Reading an antibody interface with a peptidase inhibitor I78 family protein

The starting antibody Fv covers a helical stretch and neighbouring strands and loops of a peptidase inhibitor I78 family protein from Sphingomonas, a surface mixing hydrophobic and charged side chains. All structures here, and all verdicts on binding, come from computation rather than measurement.

Target: MTTVATYGLTAAAMIAALAGCATTPPPREPAGPCRVDEAVRMRYVGTRFRLPMRDEMRYATDSRIARVIRPGDITTQDFREDRLNILVDDARRVEGLRCG

Starting design: VH: QVQLVQSGAEVKKPGSSVKVSCKASGGKLGGVLLSWVRQAPGQGLEWMGWINAFNRATNYAQKFQGRVIITADESSNTAYMELNSLKSEDTAVYYCAKYDFELGKGPSDSDYFGLAIWGQGTMVTVSS VL: DIVLTQTPLSLPVSLGDQASISCRSSQSYKNFFGENDIHWYLQKPGQSPKLLIYKVSNRASGVPDRFSGSGSGTDFTLKISRVEAEDLGVYFCSQDLGSFKYTFGAGTKLELK

Predicted complex (target, then binder):
Amino acid sequence: MTTVATYGLTAAAMIAALAGCATTPPPREPAGPCRVDEAVRMRYVGTRFRLPMRDEMRYATDSRIARVIRPGDITTQDFREDRLNILVDDARRVEGLRCG
Amino acid sequence: QVQLVQSGAEVKKPGSSVKVSCKASGGKLGGVLLSWVRQAPGQGLEWMGWINAFNRATNYAQKFQGRVIITADESSNTAYMELNSLKSEDTAVYYCAKYDFELGKGPSDSDYFGLAIWGQGTMVTVSS
Amino acid sequence: DIVLTQTPLSLPVSLGDQASISCRSSQSYKNFFGENDIHWYLQKPGQSPKLLIYKVSNRASGVPDRFSGSGSGTDFTLKISRVEAEDLGVYFCSQDLGSFKYTFGAGTKLELK
């Protein structure tokens, strides 16, 4: 019997209240570059857009930022490699996903 | 690469319906956004609608809204186009065609290539 | 609705000629990114259409560099710098109207004189 293991465990076990809560790091924020693979596109194209989907798609495409674009929206014509563009149609269905 | 094989030619009477199949091989239909396009004899191409075979969402051309039903069956890896209330003007070759969704290469080159892969076509003749 | 008008409807050529086919849209349409989604297809007799040019000027895989596309606004052009026998057939322009919806021109038949 090595009190050293218990000893390390009592430090970690008194910290067990912290081990359960504090040891799970948050998911890393996506930083880019944005990448839209076919599987992600096929999951969403044609479905009704819901606000939580913006962040879902942002994470799925490794995008640092995402914007939702509706018919008639005026947006910048720049290209950003870390940005996802989520295109929706007049019926609020996802029309497409595009990096830039 | 996905290949698209369509059902054989059909002869139909006015007022009846036709159901054309489009079977995918070399890949799963669920990874395909699939359009149906028709061509009357000696005429141009006419887009009818599409299906997202993964989530089964559809979008139909206004001209065919209410007459066309596009479906997909994952278990048979097959999509279907049904056109009802047939008229002689519906005599045409019917094609299924796949969009190309090349991703992640930038806005000008990669996101869309039109209808890149086409089935062989199915002749539907509507005559009394 | 957007109508695509192709001219000419028939284009007789000799092999080696330069050919030019026009596609005019009834109204200007650009996708959200300001791009014209004009595509060109070649259909040989008894065959399915084949994608030739996408987004005005981009050649599809395996398409020879003698094919070029250009245009903006409502006026688009397909050029063949030197026509070969394998280029004969009917050329269609198409426009993606958003949400993967399409309209097509009536076609231009490229044929020998």

H: and L: mark the binder's heavy and light chains, each numbered sequentially; unprefixed residues belong to the target. Each mutant is built on and compared with the baseline, the best design so far.

1. Problem: H:Ser108 grazes Arg98, while L:Phe33 packs against Asn85 and Arg98. Is H:S108A with L:F33I predicted to bind more tightly or more loosely? Solution: More loosely. No reliable pose emerges, but isoleucine may be a poor substitute for a flat ring against arginine.

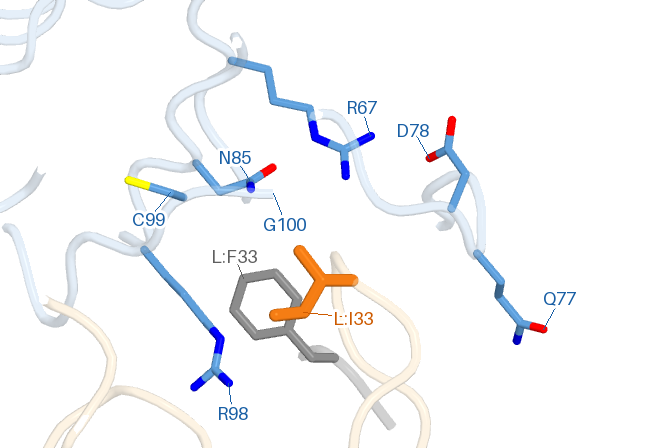
L:F33I near Asn85 and Arg98, with the old side chain gray, the new one orange and target residues blue. Here and below, any dashes link polar atoms that lie close in one sampled model; the text goes by what most predictions agree on, which may be fewer bonds.

2. Problem: H:Phe54 rests on Met42 and Arg43, and H:Pro107 on Phe79. Is H:F54W with H:P107I a predicted gain, loss or wash? Solution: A loss, with uncertain placement. Tryptophan might crowd the helix, or removing proline might loosen CDR-H3.

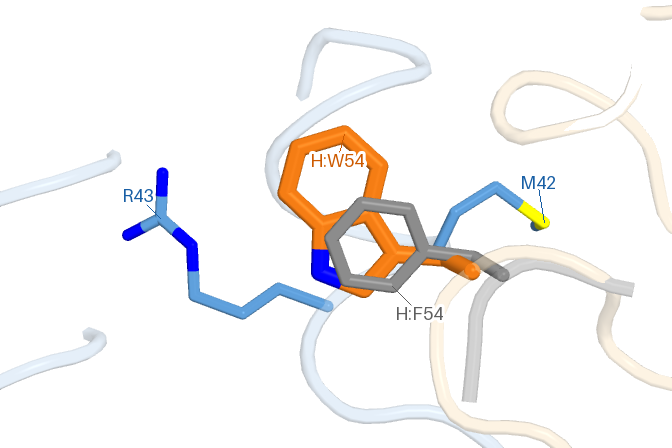
H:F54W beside Met42 and Arg43.

3. Problem: H:Leu103 packs against Val36 and Asp37; L:Ser99 touches Glu95 and hydrogen-bonds to it through backbone. Assume H:L103Y and L:S99G are introduced. Is binding predicted to drop? Solution: Yes, sharply. With no dependable pose, tyrosine's bulk and glycine's flexibility are both suspects.

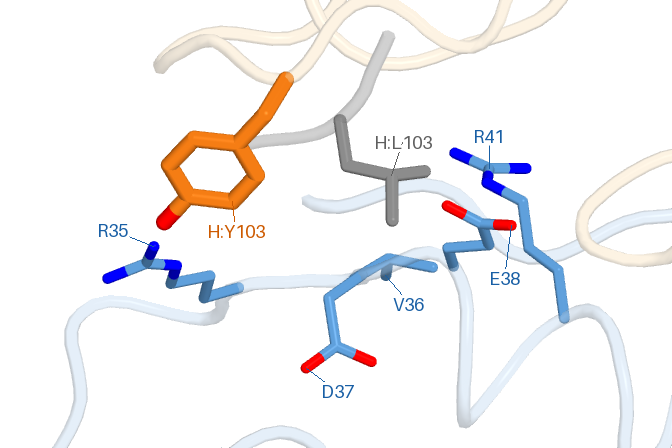
H:L103Y near Val36, Asp37 and Glu38.

4. Problem: H:Leu33 sits against Met42, and L:Phe33 against Asn85 and Arg98. Should H:L33V with L:F33L tighten or loosen predicted binding? Solution: Loosen it. The new contacts are unresolved, though both smaller side chains could leave gaps.

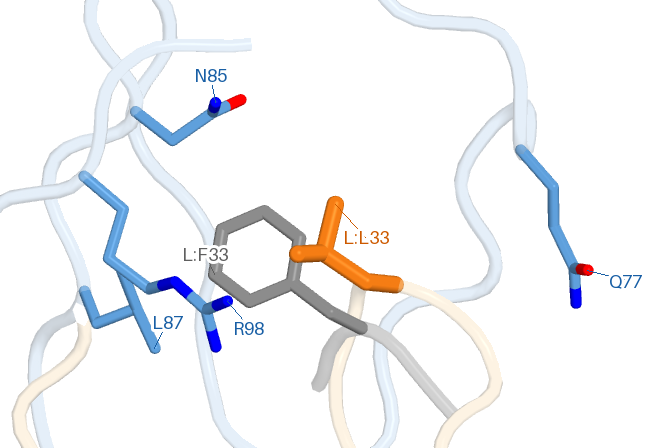
L:F33L near Asn85, Leu87 and Arg98.

5. Problem: H:P107F replaces the proline on Phe79, and L:F33L again removes the ring on Asn85 and Arg98. Gain, loss or wash? Solution: A predicted loss, without a trustworthy pose. Offering Phe79 an aromatic partner does not rescue a mutant carrying L:F33L.

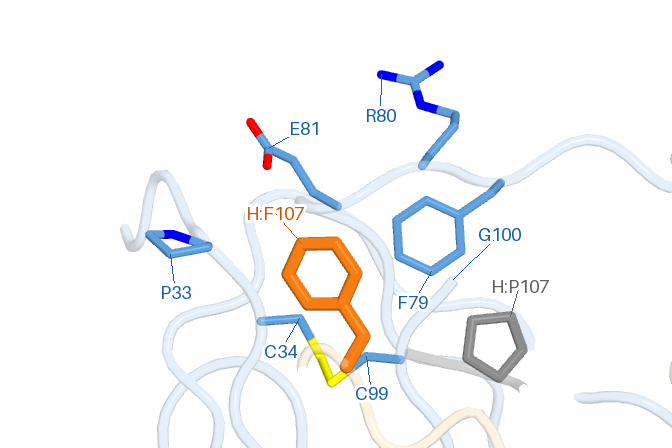
H:P107F overlaid on the baseline pose, near Phe79 and Cys99.

6. Problem: Assume H:L103V shortens the leucine on Val36 and Asp37, while L:F32E replaces the ring on Ile69 and Leu87. Does predicted binding fall? Solution: Yes, steeply. The pose is uncertain, but burying a carboxylate against hydrophobic side chains would probably be costly.

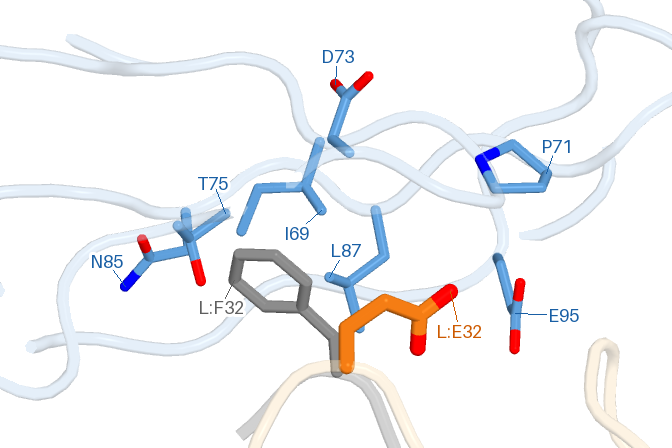
L:F32E near Ile69, Leu87 and Glu95.

7. Problem: H:Gly31 brushes Glu38 and Met42, and L:Phe100 packs on Val45. Is H:G31R with L:F100I predicted to bind more tightly or more loosely? Solution: Neither; it does about as well, and the baseline stays. H:Arg31 packs against Glu38, and hydrogen bonds join H:Asn59 to Arg93 and the H:Ser110 backbone to Arg41. However, L:Ile100 makes no lasting contact and L:Phe33 leaves Asn85, so the changes may cancel.

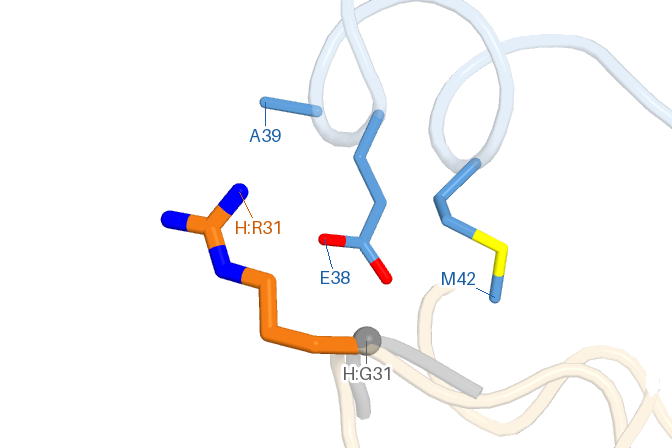
H:G31R beside Glu38, Ala39 and Met42.

8. Problem: H:Phe101 lies against Arg41 and Met42, and L:Ser99 against Glu95. A quick check on H:F101D with L:S99H: gain, loss or wash? Solution: A large predicted loss, with no credible pose. Aspartate gives up hydrophobic surface and might be repelled by nearby Glu38; histidine may fit badly where serine sat.

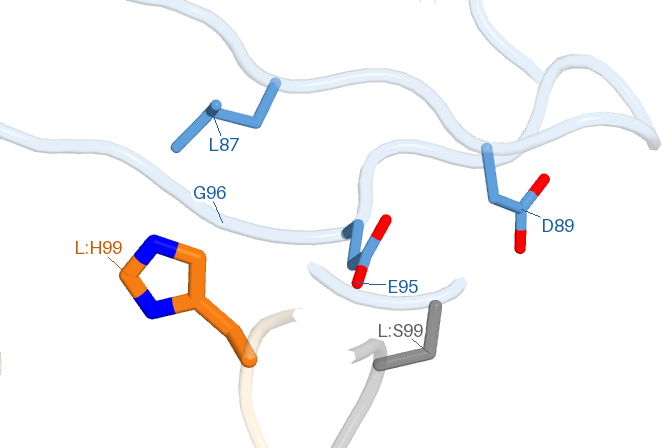
L:S99H near Leu87, Glu95 and Gly96.

9. Problem: Assume H:F101S removes the ring on Arg41 and Met42, and H:G104E adds charge where glycine has no stable contact. Is a drop predicted? Solution: Yes. The binder cannot be placed reliably, but a small polar residue at H:101 plausibly sacrifices useful packing.

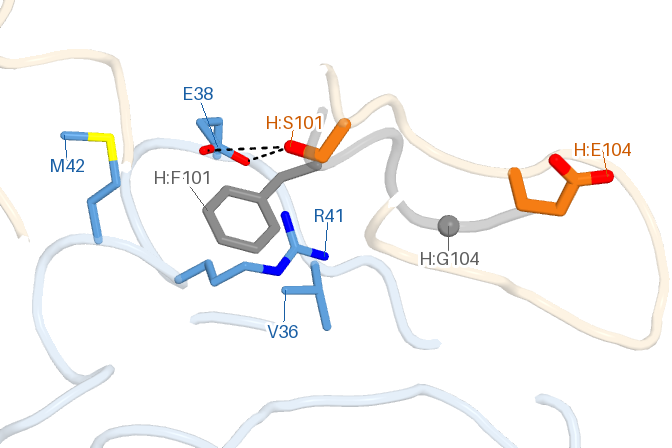
H:F101S and H:G104E near Val36, Glu38, Arg41 and Met42.

10. Problem: H:Gly30 just reaches Met42, and L:Phe33 covers Asn85 and Arg98. Does H:G30D with L:F33M look tighter or looser in the prediction? Solution: Much looser, and the pose is unresolved. Every mutant lacking the L:Phe33 ring fares worse, suggesting that it matters, though each also carries another swap.

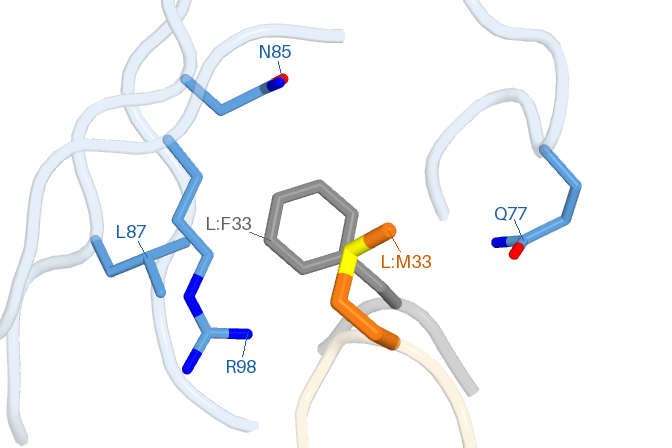
L:F33M near Gln77, Asn85 and Arg98.

11. Problem: H:Asp109 has no lasting target contact, and L:Phe32 packs against Ile69 and Leu87. Is H:D109S with L:F32Y a gain, loss or wash? Solution: A predicted gain, and this becomes the baseline. L:Tyr32 keeps both partners and reaches Arg70 and Pro71, while L:Ser99 gains a hydrogen bond to Glu95. H:Ser109 still makes no steady contact. Extending the ring while preserving its packing may help, but so may removing the aspartate's charge.

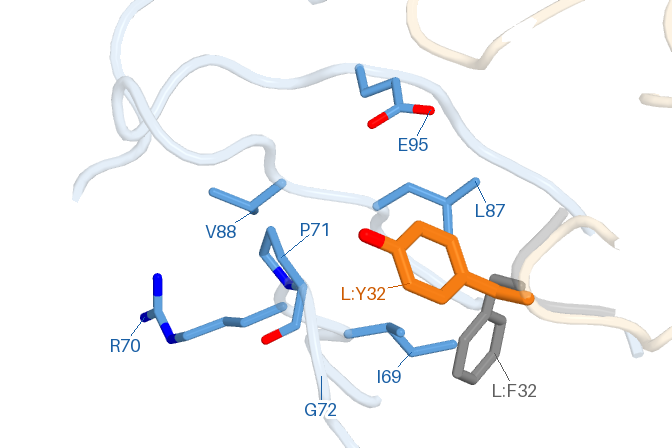
L:F32Y among Ile69, Arg70, Pro71 and Leu87.

12. Problem: H:Asn55 now hydrogen-bonds to the backbone of Met42, Arg43 and Val45, and the H:Thr58 backbone bonds to Arg93. Assume H:N55D and H:T58D are introduced. Will predicted binding drop? Solution: Yes, heavily, leaving no reliable pose. Unlike asparagine, a charged aspartate side chain cannot donate hydrogen bonds to backbone carbonyls, which may explain this.

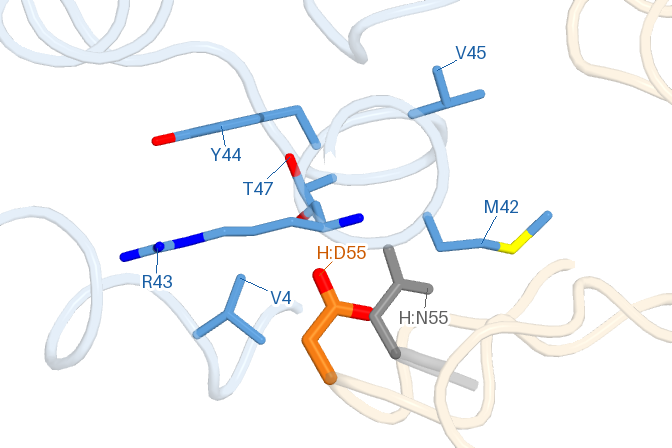
H:N55D near Met42, Arg43 and Val45.

13. Problem: H:N55Y replaces that same backbone-bonding asparagine, and H:S110F enlarges a serine that skims Arg98. Is tighter or looser binding expected? Solution: Far looser. Placement is doubtful, but a ring probably cannot reproduce the compact amide's bonding geometry, and H:Phe110 may add crowding.

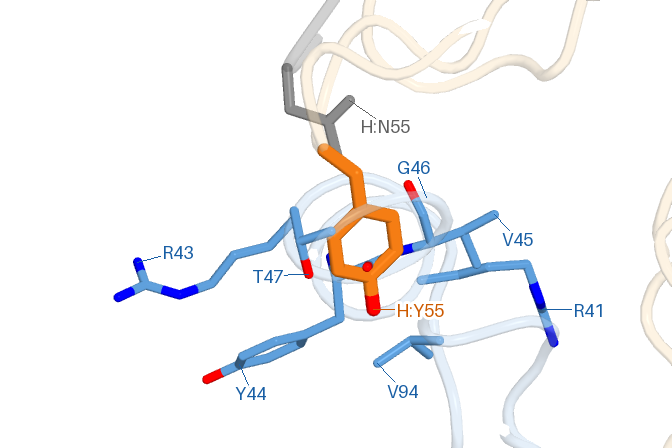
H:N55Y overlaid on the baseline pose, near Arg43, Val45 and Thr47.

14. Problem: H:Asn52 packs on Met42 and bonds to the backbone of Met42 and Val45; H:Asp111 only grazes Arg98 in this baseline. Is H:N52G with H:D111G a gain, loss or wash? Solution: A large predicted loss, without a convincing pose. Glycine removes the amide, the likelier culprit, and may also slacken both loops.

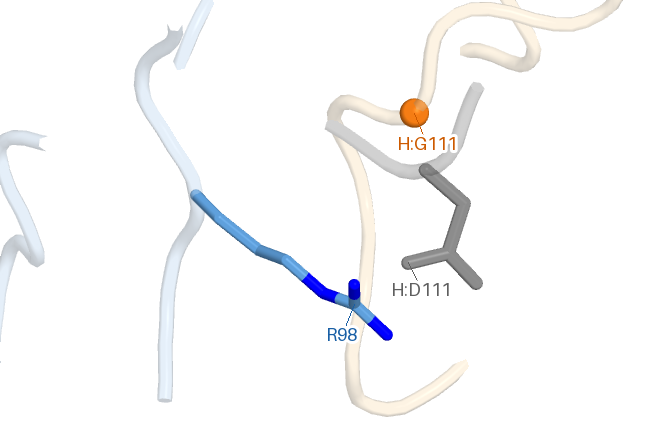
H:D111G near Arg98.

15. Problem: H:Val32 lightly touches Met42, and H:Phe101 now packs on Arg41. Assume H:V32S and H:F101I are introduced. Is binding predicted to drop? Solution: No, it is predicted to rise greatly, making this the baseline. The pose shifts: H:Ile101 packs against Glu38, H:Tyr99 hydrogen-bonds to it, and H:Leu33 and H:Trp50 settle onto Val45. H:Ser32 merely brushes Glu38 and Met42. H:Leu103 leaves Asp37 and Glu38, and H:Asn55 loses its Arg43 bond. Unlike aspartate or serine, isoleucine keeps H:101 hydrophobic, and its smaller size may allow better seating, though neither swap is tested alone.

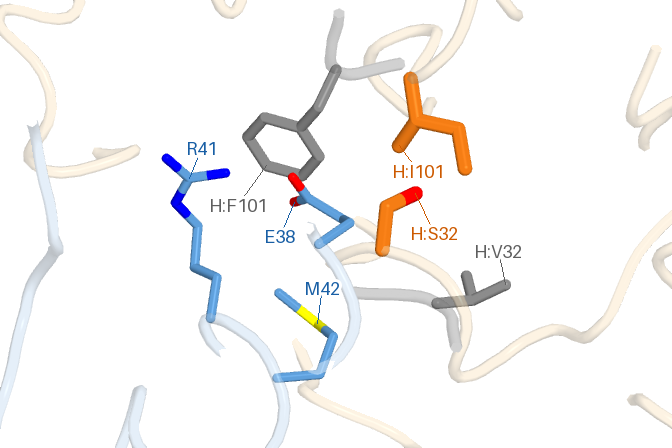
H:F101I and H:V32S near Glu38, Arg41 and Met42.

16. Problem: H:Gly31 skims Glu38 and Met42, while H:Tyr112 has no stable contact. Is H:G31L with H:Y112F predicted to bind more tightly or more loosely? Solution: Neither, so the baseline stays. H:Leu31 touches just as lightly and H:Phe112 remains unengaged, suggesting that both positions are peripheral.

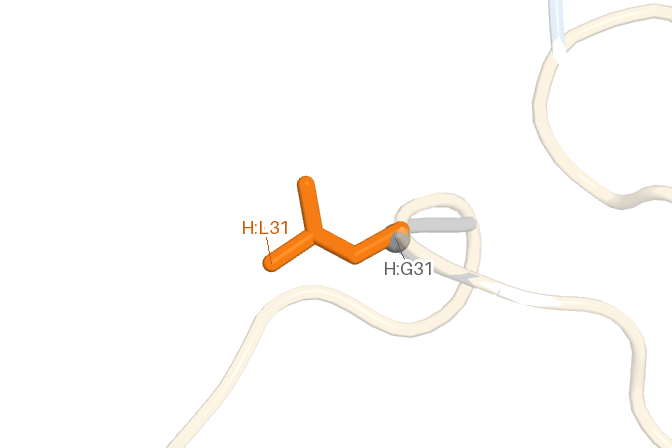
H:G31L, with no target residue close enough to be drawn.

17. Problem: H:Tyr99 packs against and hydrogen-bonds to Glu38, and L:Lys101 forms a salt bridge with Glu95. Is H:Y99D with L:K101R a gain, loss or wash? Solution: A large predicted loss. Neither new residue holds a contact, although arginine retains the positive charge. The pose shifts, pulling H:Trp50 off Val45 and H:Phe113 off Arg41. H:Ile101 moves from Glu38 to Arg41, and H:Asn55 picks up Arg43 and Thr47. Aspartate probably lacks both the reach and the chemistry to engage Glu38.

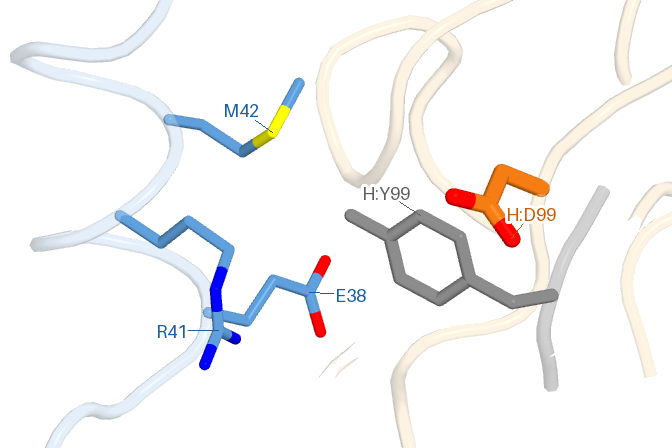
H:Y99D near Glu38, Arg41 and Met42.

The best design is mutant 15, carrying H:V32S, H:F101I, H:D109S and L:F32Y. It is predicted to bind far better than the start, with a confidently modelled interface.

Final design: VH: QVQLVQSGAEVKKPGSSVKVSCKASGGKLGGSLLSWVRQAPGQGLEWMGWINAFNRATNYAQKFQGRVIITADESSNTAYMELNSLKSEDTAVYYCAKYDIELGKGPSSSDYFGLAIWGQGTMVTVSS VL: DIVLTQTPLSLPVSLGDQASISCRSSQSYKNYFGENDIHWYLQKPGQSPKLLIYKVSNRASGVPDRFSGSGSGTDFTLKISRVEAEDLGVYFCSQDLGSFKYTFGAGTKLELK

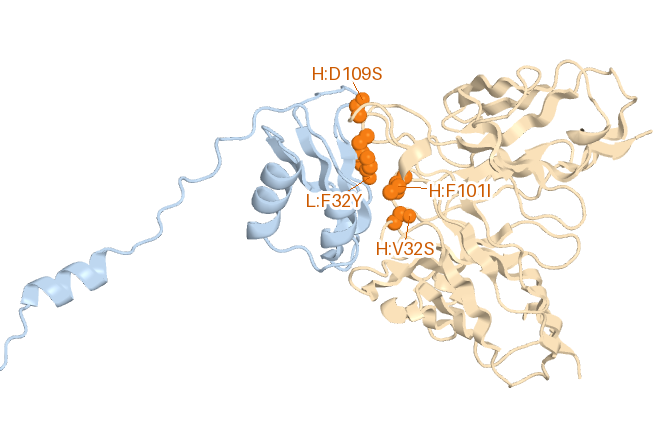
The final complex, with the target pale blue, the binder pale orange and side chains that differ from the start as orange spheres.

What does this target want? Around the helix, the predictions favor amides at H:52 and H:55 for the backbone of Met42 and Val45, with hydrophobic cover from H:Leu33, H:Trp50 and H:Phe54. Glu38 suits a hydrogen-bonding tyrosine at H:99 beside an aliphatic isoleucine at H:101.

Along the strands, they favor aromatic rings: L:Tyr32 on Ile69 and Leu87, and L:Phe33 on Arg98. Opposite charges complete the final model, pairing H:Asp111 with Arg41, L:Asp37 with Arg98 and L:Lys101 with Glu95, while H:Phe113 and L:Phe100 pack against Arg41.

H:31 appears tolerant. The predictions discourage acids at L:32, H:55, H:99 and H:101, non-aromatic replacements at L:33, and the swaps tried at H:Leu103, H:Pro107 and L:Ser99. Because every mutant pairs its swaps, these preferences for single positions remain inferences.